# Shaping a minibinder against a DUF910 family protein

The target is a DUF910 family protein from Planococcaceae, and the sequence used here may represent one domain of it.

Target sequence: MENVYDIRQYLKKFGTIIYTKDPIGDLHLMAEDLQELYKAGILPIRDYQVARHILRIEETRIKRQRGDF

The starting design is a helical minibinder of 85 residues: SAEKIVEEALKILEENAKDYSEKSLRKALDKIVSHLEKNGVPPSIISKFRREFESVIENAPPRKIRLKVYIPIYKVLPDLQALEQ

Folding the sequences together gives this model.
């Protein structure tokens, strides 16, 4: 996984489509689903850590665009 | 193949669990179990699968039930692979 699109495609394999008008809320929901897959032993810890990092970077990018800091 | 068995089970879920209600999920569960039996999946793996799927129906929060019912289906593959060793 290299970007948020890849994470969305991965979650889609589990019938999950997260795409609302709240992009930061979407990232948090994606992180929750990734955690469930990691806890279930489906998503390896390295892939989980990389995916969480990608989501954190994207959240920061969106907040900067909004002028939150 | 084990991959084809799991792929078809996913299709059965999606065709039968339209609203992810308990009723539709139990219908999907019964059809997936029949599919696994038809393909010679060992009873121990089917029993584990049914138990895990039912636990999701009974215990999962509504917002997580859709994701969580996929998990036991995907786990059939490594269970079959582990048995072959």
């Amino acid at each position: 996984m290299e970007n948020v699109y890849d994470i969305r495609q991965y979650l889609k394999k589990f019938g999950t489509i997260i795409y609302t008008k709240d992009p930061i809320g979407d990232l948090h929901l994606m992180a929750e689903d990734l955690q469930e897959l990691y806890k279930a032993g489906i998503l390896p810890i390295r892939d989980y850590q990389v995916a969480r990092h990608i989501l954190r970077i994207e959240e920061t990018r969106i907040k900067r665009q909004r002028g939150d800091f | 193949s084990a991959e084809k068995i799991v792929e078809e089970a996913l299709k059965i879920l999606e065709e039968n669990a339209k609203d992810y209600s308990e009723k539709s999920l139990r219908k999907a569960l019964d059809k997936i179990v029949s599919h696994l039996e038809k393909n010679g999946v060992p009873p121990s793996i089917i029993s584990k699968f049914r138990r895990e799927f039912e636990s999701v129906i009974e215990n999962a929060p509504p917002r997580k039930i859709r994701l969580k019912v996929y998990i036991p289906i995907y786990k059939v593959l490594p269970d079959l692979q582990a048995l072959e060793q």

The site on the target includes Lys13, Phe14, Leu29, Glu32, Asp33, Glu36, Leu37 and Ala40 in helices, and Gly15, Thr16, Ile18 and Ile42 in loops. The binder meets it with its fourth helix. All structures and outcomes here are computed predictions, plausible but untested by experiment.

Each variant is compared with its parent, the best design so far. Replacements are always in the binder.

## Around the target's Phe14

Binder Tyr70 rests against the target's Phe14 and Gly15, while Tyr74 touches Lys13 and Phe14 and hydrogen-bonds to the Lys13 backbone. What does Y70K+Y74V do?

Result: The modelled interface deteriorates. Lys70 takes over the bond to Lys13 and still touches Phe14, while Val74 meets Ile42 instead. Losing both rings probably leaves Phe14 less well covered, though neither replacement is isolated here.

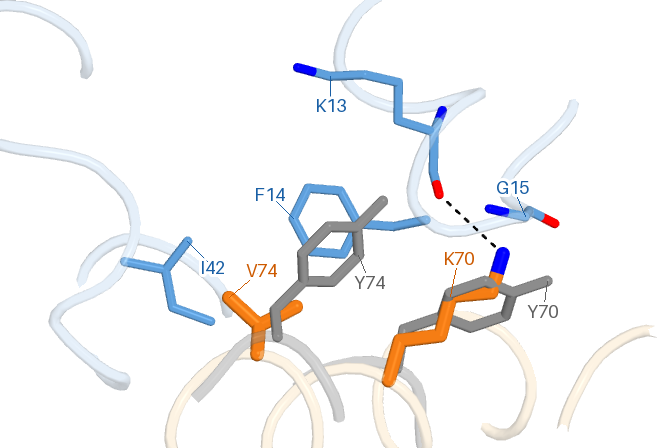
Y70K+Y74V beside target Lys13, Phe14, Gly15 and Ile42, with old side chains gray, new ones orange and target residues blue. Here and below, any dashes link polar atoms that lie close in one sampled model; the text goes by what most predictions agree on, which may be fewer bonds.

Binder Leu67 sits among the target's Phe14, Asp33, Glu36 and Leu37, and Lys75 hydrogen-bonds to the Ala40 backbone. How does L67V+K75N fare?

Result: This pair makes the modelled interface deteriorate. Val67 keeps only Asp33 and Leu37, and Asn75 loses the bond and just grazes Ile42. Either shorter side chain could be falling short of its partners.

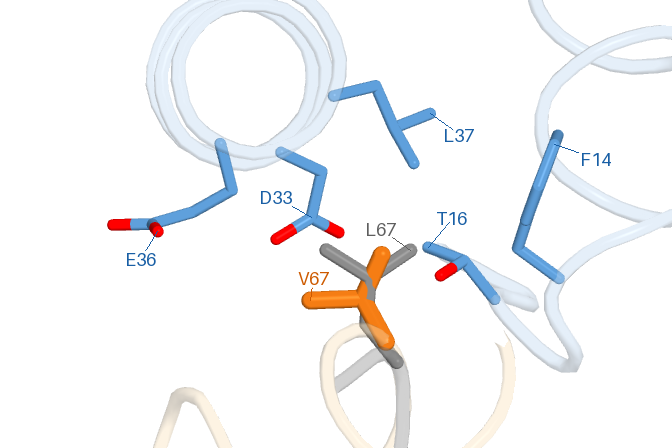
L67V among target Phe14, Asp33, Glu36 and Leu37.

## Beside the target's Glu36

Binder Lys68 forms a salt bridge with the target's Glu36. What happens with K68H?

Result: The modelled interface deteriorates. His68 hardly reaches Glu36, and binder Arg66 loses its packing against Gly15. Histidine is shorter and mostly uncharged, so it is probably a poor partner for this acid.

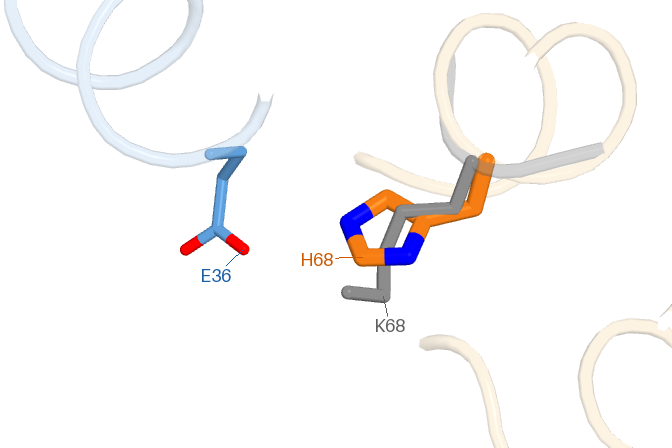
K68H next to target Glu36.

Binder Lys64 also forms a salt bridge with Glu36 and lies against it. What follows from K64M?

Result: The modelled interface improves, and this variant becomes the parent. Met64 keeps the packing without the salt bridge. With Lys68 already pairing with Glu36, a long neutral chain may cover this surface without the cost of partly burying another charge.

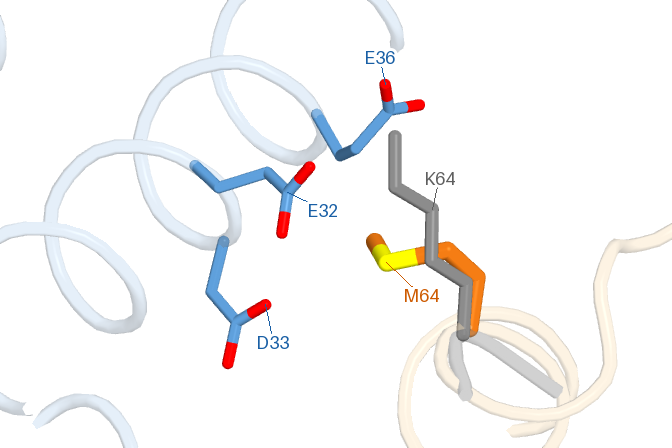
K64M near target Glu32, Asp33 and Glu36.

In the new parent, Lys68 still pairs with the target's Glu36 and Lys75 still bonds to Ala40. What is the effect of K68Q+K75Q?

Result: The modelled interface deteriorates sharply. Gln68 only brushes Glu36, while Gln75 keeps the Ala40 bond and adds contact with Ile42. The lost salt bridge is a likely contributor, but two positive charges go at once and the blame cannot be divided.

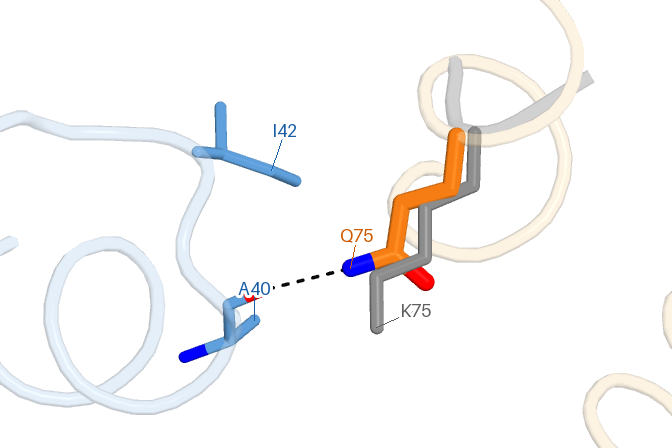
K75Q beside target Ala40 and Ile42.

## The two ends of the contact surface

Binder Arg63 lies against the target's Leu29 and forms salt bridges with Glu32 and Asp33. What does R63Q bring?

Result: There is a large deterioration in the modelled interface. Gln63 makes no lasting contact with the target, presumably because it lacks the reach and charge to engage the acidic pair.

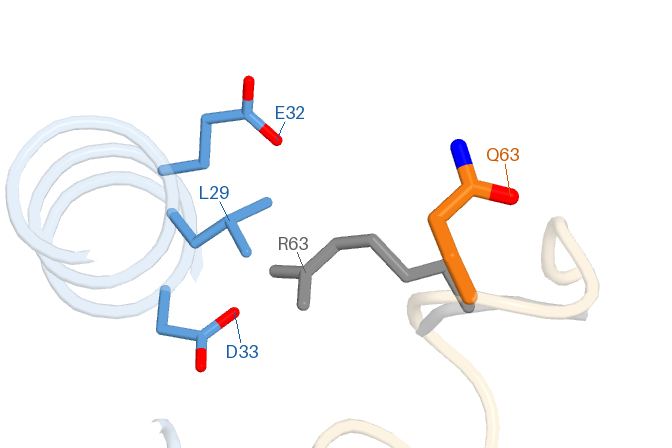
R63Q facing target Leu29, Glu32 and Asp33.

Binder Arg66 touches the target's Gly15 and hydrogen-bonds to its backbone. How does the design respond to R66Y?

Result: The modelled interface deteriorates severely, and the binder can no longer be placed reliably. A rigid ring may fit poorly against this loop, but the uncertain structure cannot confirm that.

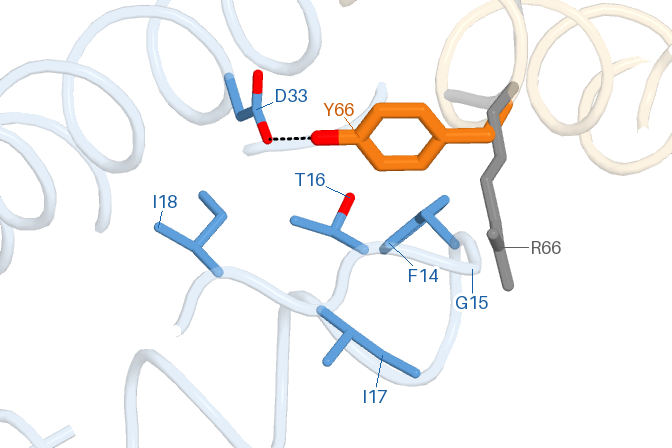
R66Y near target Phe14, Gly15, Thr16 and Ile18.

At the other end, binder Lys75 bonds to the backbone of the target's Ala40. What does K75Y do?

Result: The modelled interface deteriorates. Tyr75 keeps the bond, but binder Ile71 loses Leu37 and Tyr74 no longer lies against Lys13. The ring may nudge the helix out of its seat.

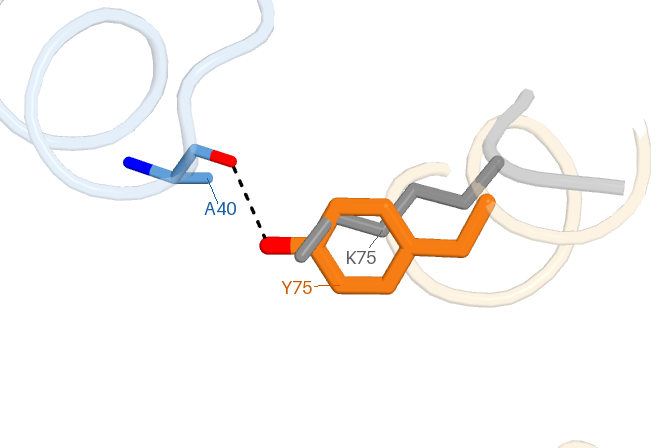
K75Y beside target Ala40.

Back at binder Arg63, with its contacts to Leu29, Glu32 and Asp33, what comes of R63T?

Result: The modelled interface deteriorates, though less than with glutamine. Thr63 has no persistent partner, and binder Tyr74 loses its packing with Lys13. Missing reach and charge again seem responsible, although the contacts do not explain the milder loss.

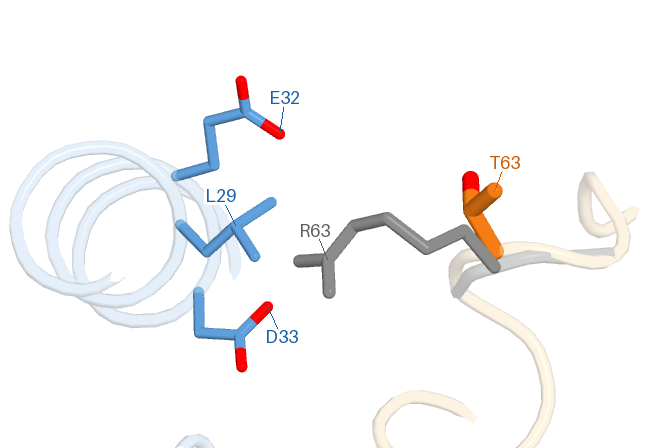
R63T facing target Leu29, Glu32 and Asp33.

## The hydrophobic patch and its rim

Binder Ile71 nestles against the target's Leu37, Ala40 and Ile42. What happens with I71R?

Result: The modelled interface deteriorates greatly, and no dependable binding arrangement emerges. Arginine probably brings too much length and charge to a nonpolar patch that offers it no compensating partner.

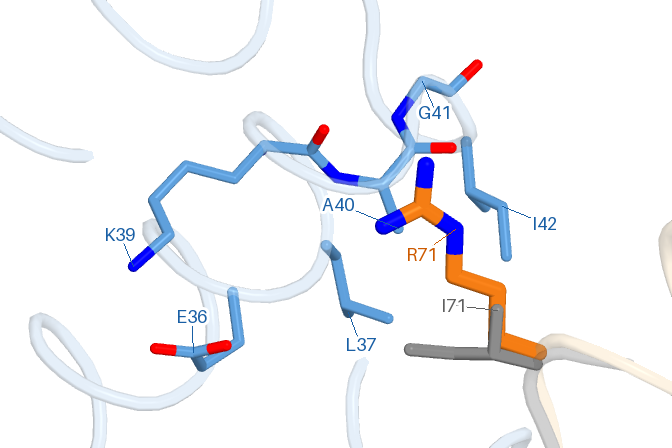
I71R laid onto the parent's pose, near target Leu37, Ala40 and Ile42.

Binder Met64 leans on the target's Glu36, while Tyr74 covers Lys13 and Phe14 and bonds to the Lys13 backbone. How does M64N+Y74E fare?

Result: The binder shifts, and the modelled interface deteriorates sharply. Asn64 only skims Asp33, and Glu74 touches Phe14 and Ile42 without the Lys13 bond. Binder Arg66, Tyr70 and Ile71 lose contacts too. Both reduced packing at 64 and an acid beside nonpolar groups could contribute.

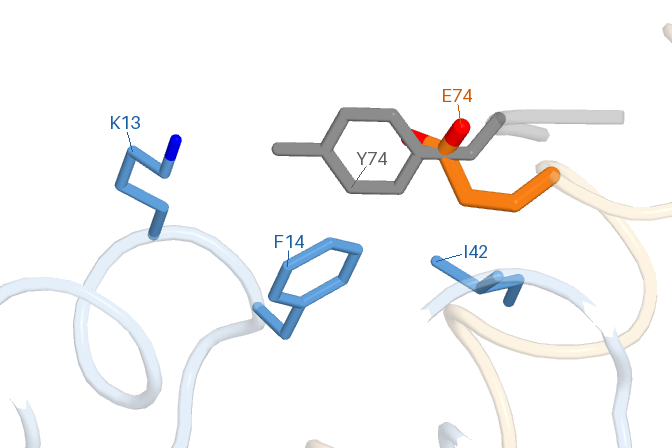
Y74E among target Lys13, Phe14 and Ile42.

Binder Lys75 borders this patch through its bond to Ala40. What follows from K75V?

Result: The modelled interface deteriorates. Val75 trades the bond for contact with Ile42, and binder Tyr74 loses its packing with Lys13. Since tyrosine keeps the bond and also does worse, lysine's flexibility or charge may matter more than the bond alone.

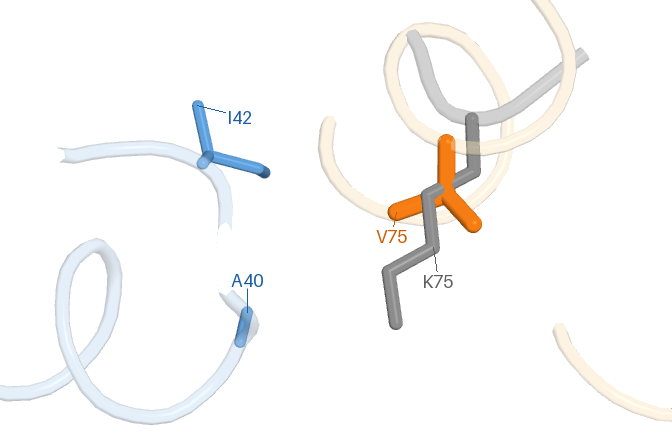
K75V beside target Ala40 and Ile42.

Binder Leu67 now contacts the target's Phe14, Asp33 and Leu37, while Tyr74 holds Lys13 and Phe14. What is the effect of L67W+Y74H?

Result: The modelled interface deteriorates heavily, leaving the binder's placement uncertain. Tryptophan may be too bulky for leucine's space, but His74 could share the responsibility.

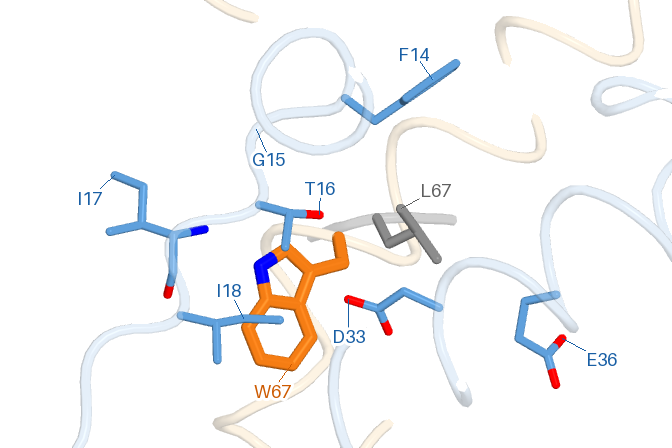
L67W near target Phe14, Gly15, Asp33 and Glu36.

## The acidic pair and the Gly15 loop

Binder Arg63 spans the target's Glu32 and Asp33 while touching Leu29. What does R63K, which keeps the positive charge, do?

Result: The modelled interface deteriorates sharply. Lys63 pairs with Glu32 but loses Asp33 and Leu29. Charge alone seems insufficient: arginine's broad guanidinium group can engage neighbouring acids in a way that lysine's compact tip does not.

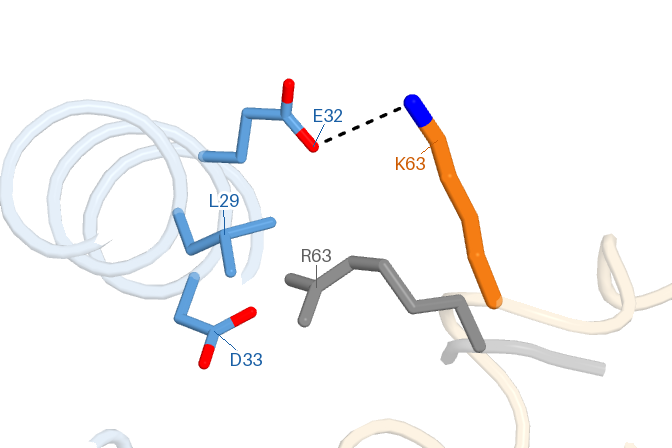
R63K facing target Leu29, Glu32 and Asp33.

In this parent, binder Tyr70 lies across the target's Lys13, Phe14 and Gly15. What happens with Y70K alone?

Result: A large deterioration of the modelled interface follows. Lys70 touches Phe14 and bonds to its backbone, but binder Arg66 loses its bond to Gly15, and Tyr74 leaves Lys13 and picks up Ile42. A flexible chain may support this arrangement less well than a ring.

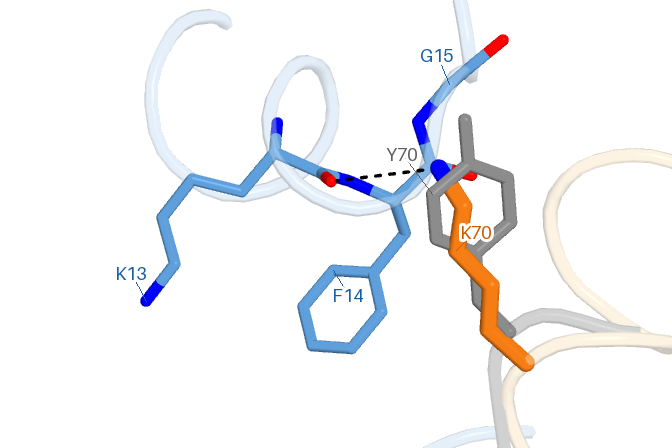
Y70K beside target Lys13, Phe14 and Gly15.

Next to Tyr70 and its contacts with Lys13, Phe14 and Gly15, binder Val69 has no regular partner on the target. How does V69T+Y70H fare?

Result: The modelled interface improves, and both replacements pass into the new parent. His70 rests on Phe14 and bonds to its backbone, while Thr69 stays clear of the target. The bonds from binder Arg66 to Gly15 and from Lys75 to Ala40 disappear. Lys70 also bonded to Phe14, so that bond alone cannot explain the gain. A compact ring may fit better, or Thr69 may help indirectly; neither replacement is tested alone.

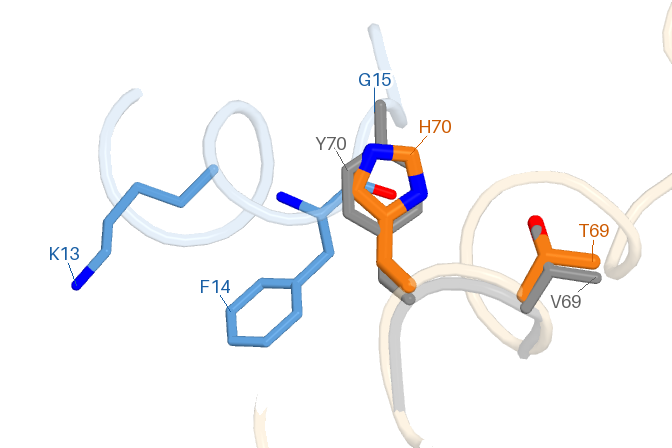
V69T+Y70H near target Lys13, Phe14 and Gly15.

## The binder's third and fourth helices

Binder Ser44, in the third helix, makes no sustained contact with the target. What does S44D do?

Result: The modelled interface is essentially unchanged, and the parent stays. Asp44 finds no partner either, probably lying too far away for its charge to matter.

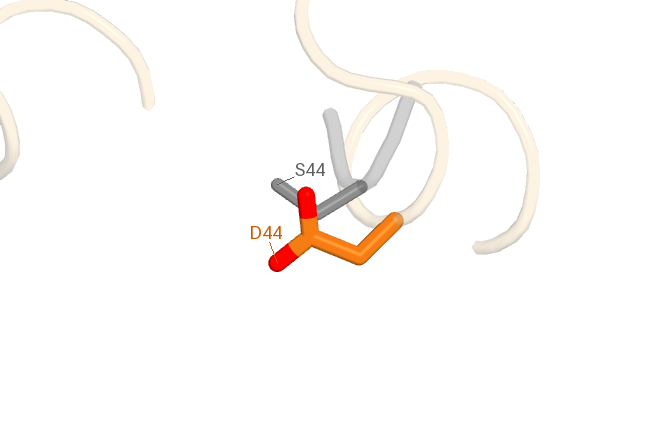
S44D, with no target residue close enough to draw.

Binder Ser55, further along that helix, is also out of contact. What about S55D?

Result: The modelled interface holds about level, so this replacement is not carried forward. Asp55 also stays away from the target, which likely explains the indifference.

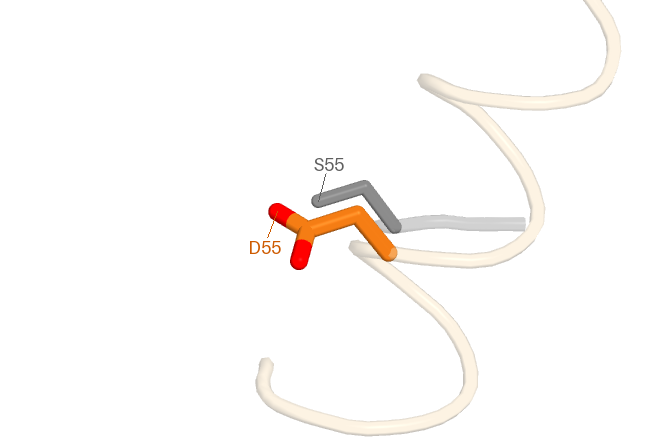
S55D, with no target residue near enough to show.

In the fourth helix, binder Met64 touches the target's Glu36 and Arg66 touches Gly15. What comes of M64L+R66N?

Result: The modelled interface deteriorates. Leu64 and Asn66 keep those same partners, so the contacts do not explain the loss. Shorter reach at either position, or the missing charge at 66, may play a part.

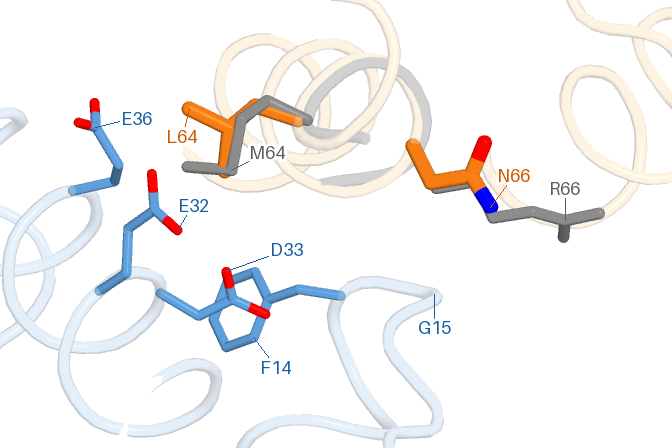
M64L+R66N near target Gly15, Asp33 and Glu36.

## The whole interface

The best design carries K64M+V69T+Y70H. Its modelled interface is greatly improved over the start and is predicted with confidence.

Final sequence: SAEKIVEEALKILEENAKDYSEKSLRKALDKIVSHLEKNGVPPSIISKFRREFESVIENAPPRMIRLKTHIPIYKVLPDLQALEQ

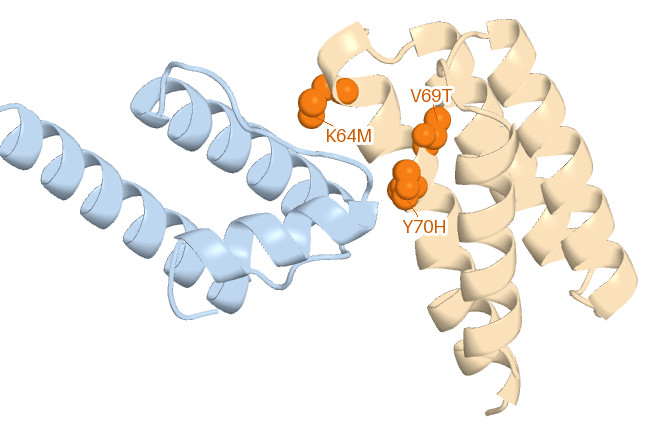
The final complex, with the target pale blue, the binder pale orange and side chains that differ from the start as orange spheres.

The predictions favor a binder helix with an aliphatic centre: Ile71 against the target's Leu37, Ala40 and Ile42, and Leu67 between Phe14 and Leu37. Along the acidic side, they favor arginine specifically at 63 for Glu32 and Asp33, lysine at 68 for Glu36, and a neutral methionine at 64 beside that same acid.

Around the target's Phe14, the preferred binder residues are rings that also hydrogen-bond to the backbone: His70, accompanied by Thr69, and Tyr74, which is only ever replaced alongside another position. At the edges, long and flexible Arg66 and Lys75 do best, even after losing their backbone bonds.

The predictions argue against arginine at 71, lysine at 70, tyrosine at 66 or 75, valine at 75, and any of the tested substitutes at 63 or 68. Paired variants also suggest caution about shrinking or enlarging Leu67. Adding an acid at 44 or 55, away from the site, brings no predicted benefit.